Engineer: A cysteine sits in a helix at this site, with a leucine and several arginines nearby. The target is the retrotransposon gag domain-containing protein from Podarcis lilfordi, possibly a single domain of it.

Target: MIQEKLRNHYAPKPSKIAARHAFYHRNQAEGESINNYTTALRQAAMHCEFRDLDDALMDRIVCGVRDIHLQRRLLAKPDLTLQKAIEEAVASEAAEHSAQEIRKASSPRLARKPVPVHHKEASSDEASSSEDDDVH

Starting 76-residue minibinder: SSSEEKQAVQFYKLILKMLEQILKSPEVTPSERAKIRRLQRRAREYLKNGEPFTPEDIRELRVLIQKHPRYIEEAQ

A model of the two together, with the target as the first chain:
Amino acid sequence: MIQEKLRNHYAPKPSKIAARHAFYHRNQAEGESINNYTTALRQAAMHCEFRDLDDALMDRIVCGVRDIHLQRRLLAKPDLTLQKAIEEAVASEAAEHSAQEIRKASSPRLARKPVPVHHKEASSDEASSSEDDDVH
Amino acid sequence: SSSEEKQAVQFYKLILKMLEQILKSPEVTPSERAKIRRLQRRAREYLKNGEPFTPEDIRELRVLIQKHPRYIEEAQ
């Protein structure tokens, strides 16, 4: 029923000053995805009365993301938009996940290094030895 | 939280370092120098009392960094 008036769950409206304070102090929490952080920022911006919301969100993401290397890249990126900032941050998260998988695969195995698999290795389905050295 | 505050402090310290490096460039114009000094004061306000950059401050910062790109590499 739409009489439930849209505002039935509303909270008291914060002043513009209080809303902006919360917005400017909202940093990405440990473990918080960029998408969740962006959603939280949109909620914090609801009463901020920014002239250009997307611009404010973009700039807050630059200031508040956890990864300082990502911050440097965003600061330097020409023609940055909100969408590009989110895409870059998501790509950074994906790269971090991939790096963890690679590290996991190379570190917890056994003895990490060196891995002398050029001749014979534990994998039994490798054809071994000196046959590939043929010719060019 | 305290972890998040430390992260933010590191960001504003990075900004101060970047702006200091840009000031060393002979390519900095008088207009850019004024903007840099204003942004340094704003970053120091954060470090003193937690007053963060506005979106306008960030936009001005980005313009300066993009015009002087070699200095962002050194401020790692």
């Amino acid at each position: 029923m739409i009489q439930e008036k849209l505002r039935n769950h509303y909270a008291p409206k914060p002043s513009k000053i209080a809303a902006r304070h919360a917005f400017y102090h909202r940093n990405q929490a440990e473990g918080e995805s960029i998408n969740n952080y962006t959603t939280a920022l949109r909620q914090a911006a609801m009463h901020c009365e920014f002239r250009d919301l997307d611009d404010a969100l973009m700039d807050r993401i630059v200031c508040g993301v956890r990864d300082i290397h990502l911050q440097r890249r965003l600061l330097a990126k020409p023609d940055l938009t909100l969408q590009k900032a989110i895409e870059e941050a998501v790509a950074s998260e994906a790269a971090e996940h991939s790096a963890q998988e690679i590290r996991k695969a190379s570190s917890p195995r056994l003895a990490r290094k060196p891995v002398p698999v050029h001749h014979k290795e534990a994998s039994s389905d490798e054809a071994s030895s000196s046959e590939d050295d043929d010719v060019h | 939280s305290s972890s998040e505050e430390k992260q933010a402090v590191q960001f504003y310290k990075l900004i101060l370092k970047m702006l200091e490096q840009i000031l060393k460039s002979p390519e900095v114009t008088p207009s850019e120098r004024a903007k840099i000094r204003r942004l340094q004061r704003r970053a120091r306000e954060y470090l003193k009392n937690g007053e963060p950059f506005t979106p306008e401050d960030i936009r001005e910062l980005r313009v300066l960094i993009q015009k002087h790109p070699r200095y962002i590499e050194e401020a790692q």

Analyst: Every structure and binding outcome here is a computed estimate, and none has been measured. Each mutant of the binder is compared with the current lead, initially the starting design.

Engineer: What about F11E+F53L+E73Q? Phe11, in helix 1, lies against target Cys63, Gln71 and Leu75. Loop residues Phe53 and Glu73 graze target Tyr24 and Arg72, respectively.

Analyst: Predicted affinity falls sharply, and no reliable pose emerges. Putting a charge on a largely nonpolar patch is a plausible cause, though the three mutations are not separated.

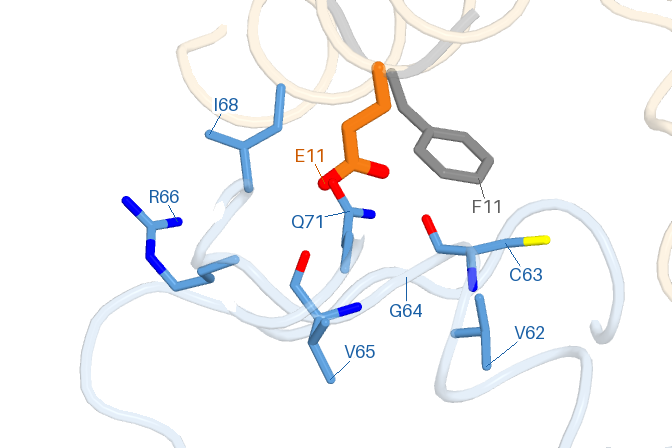
F11E overlaid on the earlier pose near target Cys63 and Gln71, with the old side chain gray, the new one orange and target residues blue. Each close-up shows one of several predicted models, with close polar atoms joined by dashes; the text follows the consensus of the predictions, so the two can differ.

Engineer: And M18E+P52W+Q66D? Met18 in helix 1 brushes target Leu75, and loop residue Pro52 rests on target Tyr24 and His25. Gln66 in helix 3 meets target Ala76 and hydrogen-bonds to the target's Lys77 backbone.

Analyst: This is predicted to bind far worse, with its placement uncertain. Charge beside the leucine, a bulky ring or loss of glutamine's hydrogen-bond donor could each be responsible.

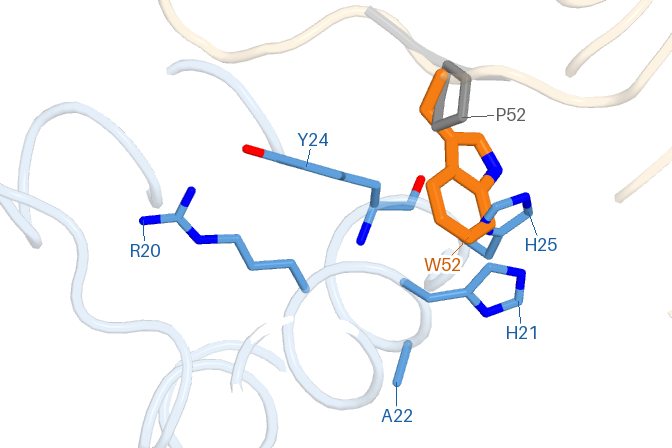
P52W overlaid on the earlier pose near target Tyr24 and His25.

Engineer: How does I58L fare? Ile58 in helix 3 sits against target Asp59 and Cys63.

Analyst: It is predicted to strengthen binding and becomes the current lead. Leu58 keeps both contacts and reaches target Val62. Branching farther from the backbone probably lets it fit this surface better.

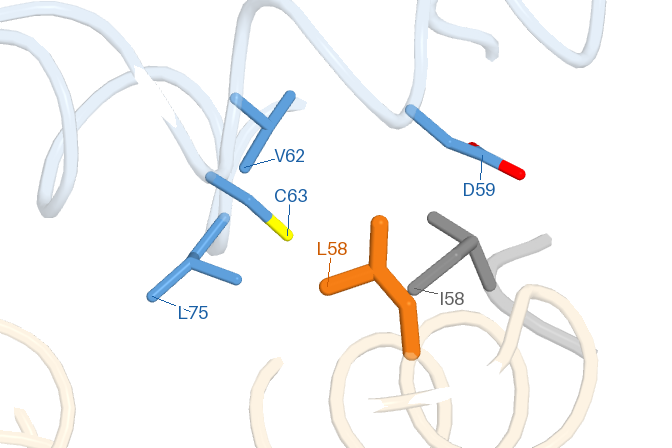
I58L with target Asp59, Val62 and Cys63.

Engineer: What about S3D+I65A? Ser3 in helix 1 hydrogen-bonds to target Arg66, and Ile65 in helix 3 covers target Leu75 and Ala76.

Analyst: The pair is computed to be strongly unfavorable. Asp3 forms a salt bridge with that arginine, but Ala65 hardly reaches its partners. The pose shifts and binder Phe11 leaves target Leu75. Lost nonpolar packing may outweigh the new charge pair.

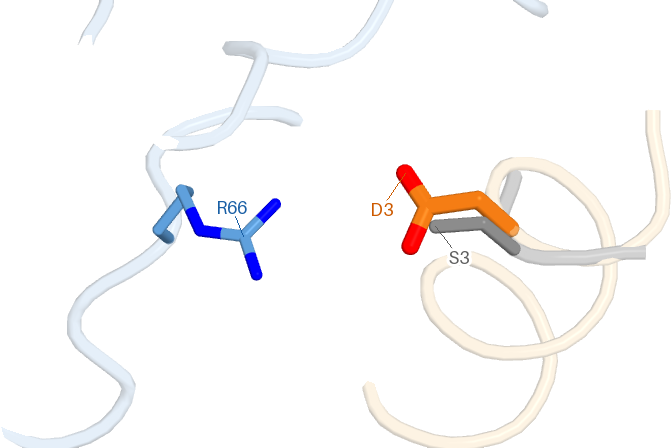
S3D near target Arg66, with the old binder laid onto the new pose.

Engineer: And I65V, at that same isoleucine over target Leu75 and Ala76?

Analyst: Predicted affinity is about unchanged, so the lead stays. Val65 holds only the alanine contact, but apparently retains enough branched, nonpolar bulk.

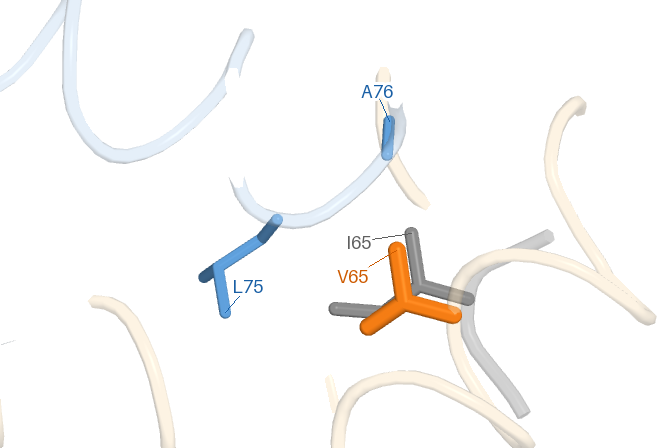
I65V with target Leu75 and Ala76.

Engineer: What about I65V+P69D+A75P? Besides that isoleucine, this changes Pro69 in helix 3, which has no steady partner, and loop residue Ala75, which skims target Arg72.

Analyst: It is superior by the score, and all three mutations carry forward. Val65 touches target Leu75 and Ala76, Asp69 forms a salt bridge with target Arg72, and Pro75 nestles against target Ile68, His69 and Arg72. Since I65V alone is neutral, the charge pair or the rigid proline ring likely helps, but I cannot say which.

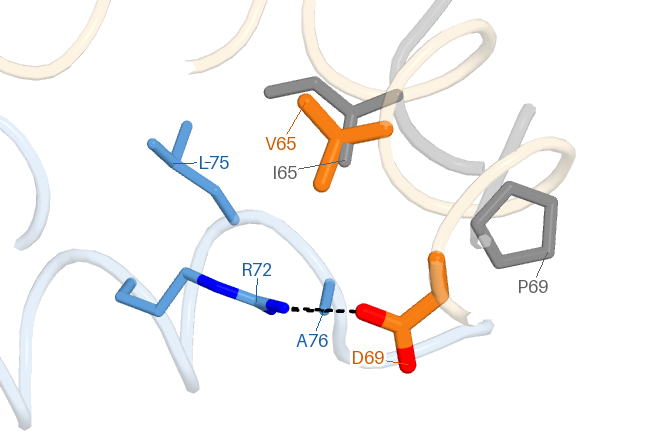
I65V and P69D with target Arg72, Leu75 and Ala76.

Engineer: How about E4H+Q7M+R62D? In helix 1, Glu4 contacts target Asn27, including a backbone hydrogen bond, and Gln7 leans on target Arg66. Arg62 in helix 3 lies across target Leu75 and Leu80 and hydrogen-bonds to the target's Lys77 backbone.

Analyst: It is predicted to weaken binding greatly, leaving no trustworthy pose. Aspartate lacks arginine's reach and donors, and methionine lacks glutamine's polar tip, so several losses may combine.

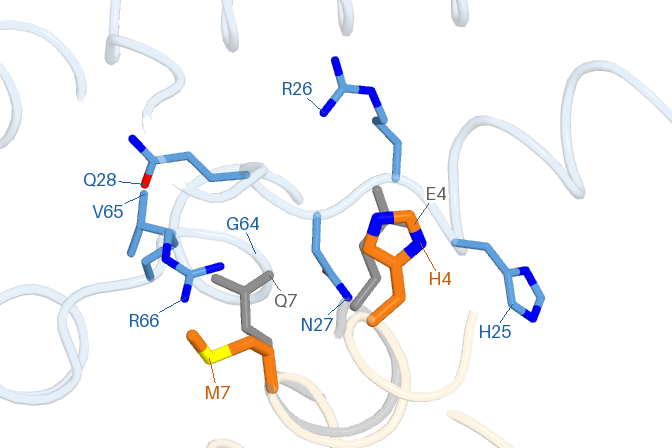
E4H and Q7M overlaid on the earlier pose near target Asn27 and Arg66.

Engineer: And E4V, replacing that glutamate on target Asn27?

Analyst: The prediction is essentially level, and the lead stands. Val4 only brushes target His25 and Asn27, suggesting that the glutamate contributes little.

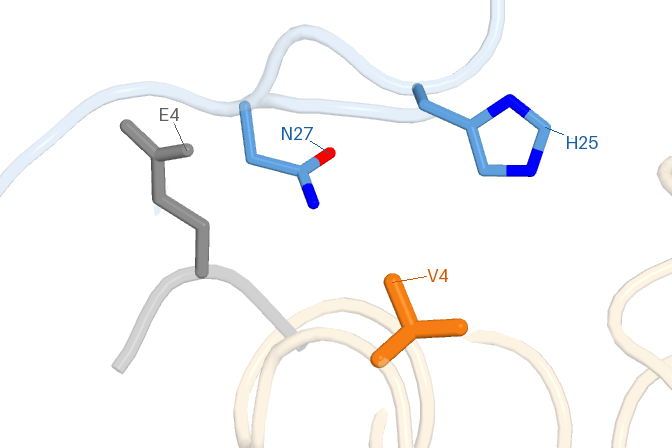
E4V near target His25 and Asn27, with the old binder laid onto the new pose.

Engineer: What about E4S+A8T? Ala8, one turn along from Glu4, is in faint contact with the same target asparagine.

Analyst: Predicted affinity rises, making this the current lead. Ser4 keeps the backbone hydrogen bond, Ser4 and Thr8 both make side-chain hydrogen bonds to target Asn27, and binder Gln7 settles against it. Short hydroxyl side chains seem to suit this amide, though the credit belongs to the pair.

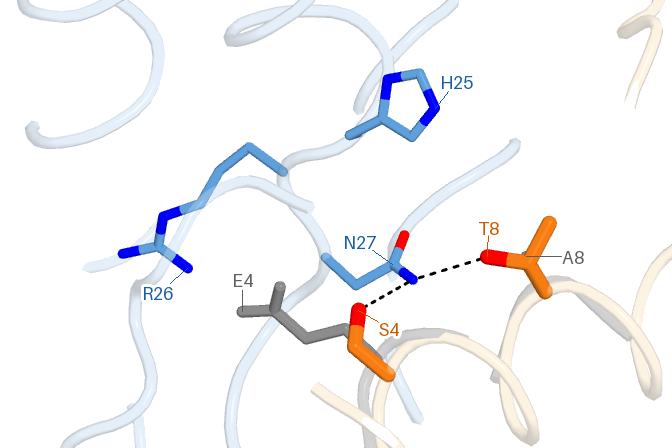
E4S and A8T with target Asn27.

Engineer: And L58K+R62Q+Q76R? Leu58 rests on target Asp59 and Cys63, Arg62 spans target Leu75 and Leu80, and the terminal Gln76 has no consistent contact.

Analyst: This is far inferior by the score. Lys58 keeps only the cysteine, with no salt bridge to the aspartate. Gln62 barely reaches target Leu75, and Arg76 grazes target His69. Thinner packing along helix 3 is the likely cost.

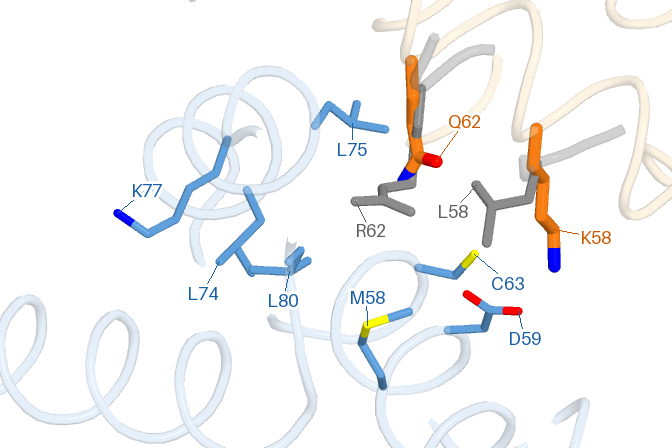
L58K and R62Q with target Asp59, Cys63, Leu75 and Leu80.

Engineer: What does L14E+I72L do? Leu14 in helix 1 skims target Ile68 and Gln71. Loop residue Ile72 lies on target Arg72 and makes a backbone hydrogen bond to it.

Analyst: Predicted binding hardly moves, so neither is kept. Glu14 meets target Ile68 and forms a salt bridge with target Arg72, but binder Asp69 loses its own bridge and Leu72 makes only light contact. This looks like trading one partner for another.

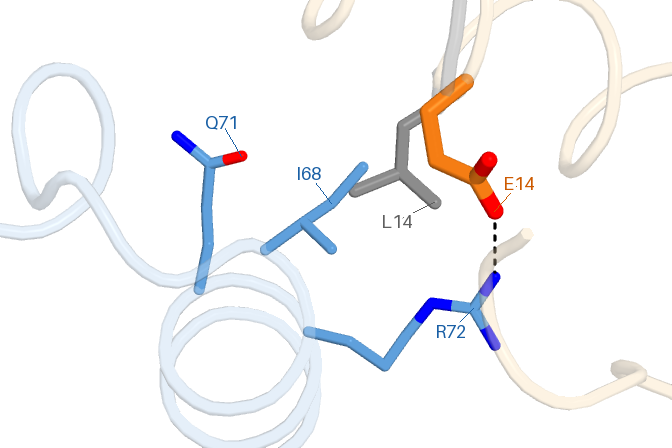
L14E with target Ile68, Gln71 and Arg72.

Engineer: And E74D? Glu74, in the binder's tail, lightly touches target His69 and Arg72.

Analyst: It is computed to be neutral and is not adopted. Asp74 just brushes the arginine, so acid length probably matters little at this edge.

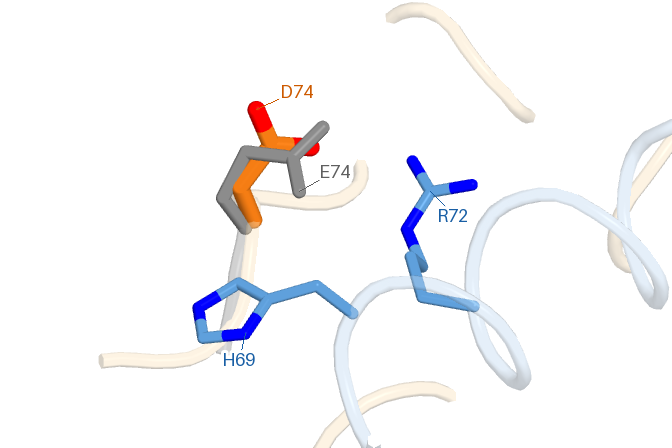
E74D with target His69 and Arg72.

Engineer: What about N49A? Asn49 in helix 2 has no lasting target contact.

Analyst: It is on a par with the lead, which stays. Ala49 also lies outside the predicted interface.

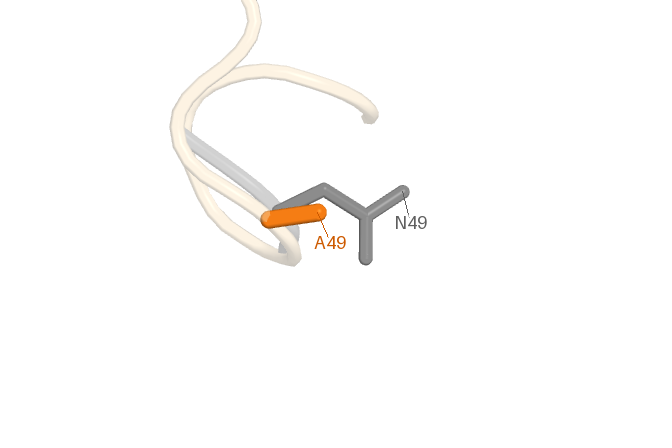
N49A, with no target residue close enough to draw.

Engineer: And F11K+E73S+E74D? Phe11 now sits on target Cys63 and Gln71. Both glutamates graze target Arg72, and Glu74 also target His69.

Analyst: It is predicted to bind worse. Lys11 touches target Ile68 and Gln71 and hydrogen-bonds to the target backbone at Cys63, Gly64 and Val65, while binder Gln7 loses its bonds to the latter two. Ser73 and Asp74 remain peripheral. With E74D neutral alone, I suspect the lysine, which gives up aromatic packing and seems to compete with Gln7.

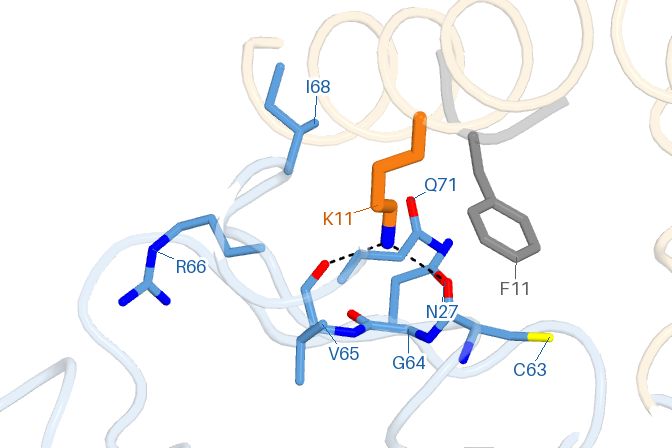
F11K with target Cys63, Gly64, Val65, Ile68 and Gln71.

Engineer: How about S4E+V65I+P75A, restoring three starting residues? Ser4 bonds to target Asn27, Val65 covers target Leu75 and Ala76, and Pro75 meets target Ile68, His69 and Arg72.

Analyst: The combination is computed to be unfavorable. Ile65 keeps both partners, but Glu4 scarcely touches the asparagine and Ala75 has no steady contact. Losing the serine's bonds, the proline's packing or both probably explains it.

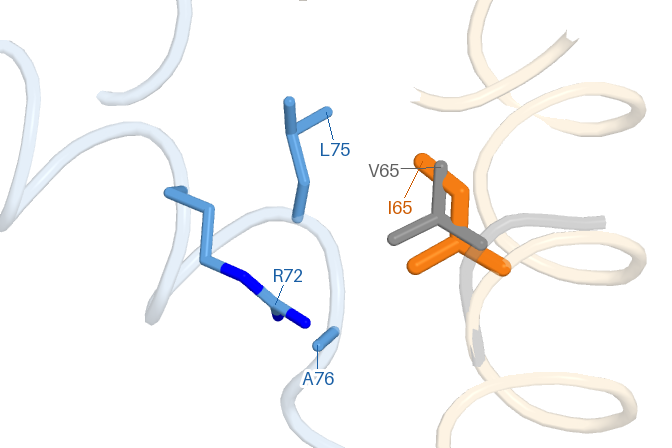
V65I with target Arg72, Leu75 and Ala76.

Engineer: And V9A? Val9 in helix 1 has no regular partner on the target.

Analyst: Predicted affinity holds steady, and the lead is retained. Ala9 has no partner either. Binder Pro75 gains a backbone hydrogen bond to target His69, without evident benefit.

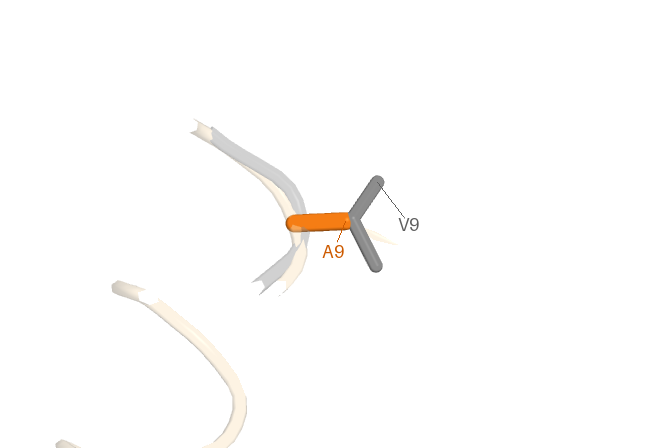
V9A, with no target residue within drawing range.

Engineer: What about L14A+P55V+L61I? Leu14 brushes target Ile68 and Gln71. In helix 3, Pro55 skims target Tyr24 and Asp59, and Leu61 presses on target Leu75.

Analyst: It is predicted to weaken binding. Ala14 loses contact, Val55 only grazes the aspartate, and Ile61 hardly reaches the leucine. Small packing losses may add up, despite a new salt bridge from binder Arg62 to target Asp59.

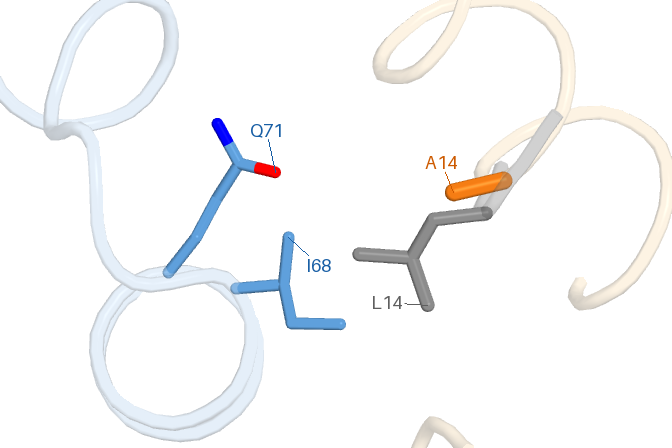
L14A with target Ile68 and Gln71.

Engineer: And Q10R? Gln10 in helix 1 just touches target Ile68.

Analyst: It is about equal by the score and is not kept. Arg10 lies against that isoleucine and hydrogen-bonds to the target's Arg66 backbone. The contacts do not explain the lack of gain.

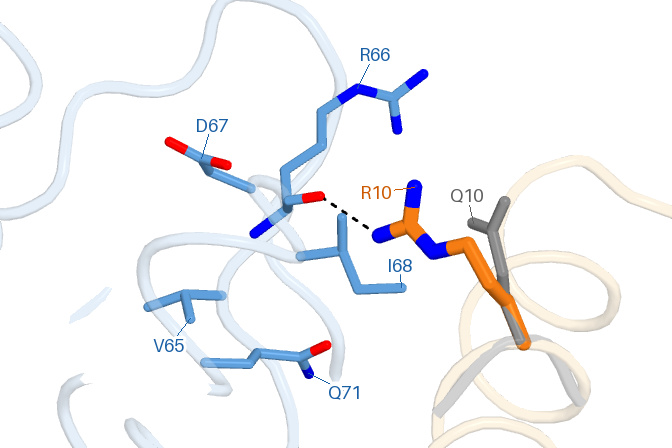
Q10R with target Arg66 and Ile68.

Engineer: Which design is best overall?

Analyst: The one carrying E4S+A8T+I58L+I65V+P69D+A75P. It is predicted to bind far better than the start, with a confidently modelled interface.

Its sequence: SSSSEKQTVQFYKLILKMLEQILKSPEVTPSERAKIRRLQRRAREYLKNGEPFTPEDLRELRVLVQKHDRYIEEPQ

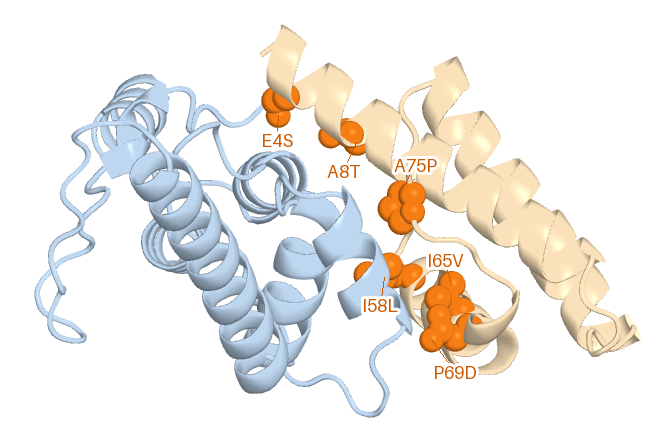
The final complex, with the target pale blue, the binder pale orange and side chains differing from the start as orange spheres.

Engineer: So what does this target want from a binder?

Analyst: The predictions favor nonpolar cover for target Cys63, Leu75 and Ala76. On the binder, that means aromatic Phe11, leucines at 58 and 61, Met18, and valine or isoleucine at 65. Long side chains, Arg62 and Gln66, extend that cover toward target Leu80 and Lys77.

Around this core, they favor small hydroxyl residues at binder positions 4 and 8 for target Asn27, with binder Gln7 bonding to the backbone of target Gly64 and Val65. Target Arg72 is well served by binder Asp69, Ile72 and Pro75 together, while binder positions 9, 49 and 74 tolerate the changes tried.

The predictions argue against charge at binder positions 11 and 58 and against cutting back 62 or reducing 65 to alanine, although those warnings all come from combined mutations. An added salt bridge or hydrogen bond does not reliably raise predicted affinity, especially when it displaces another or comes with lost packing.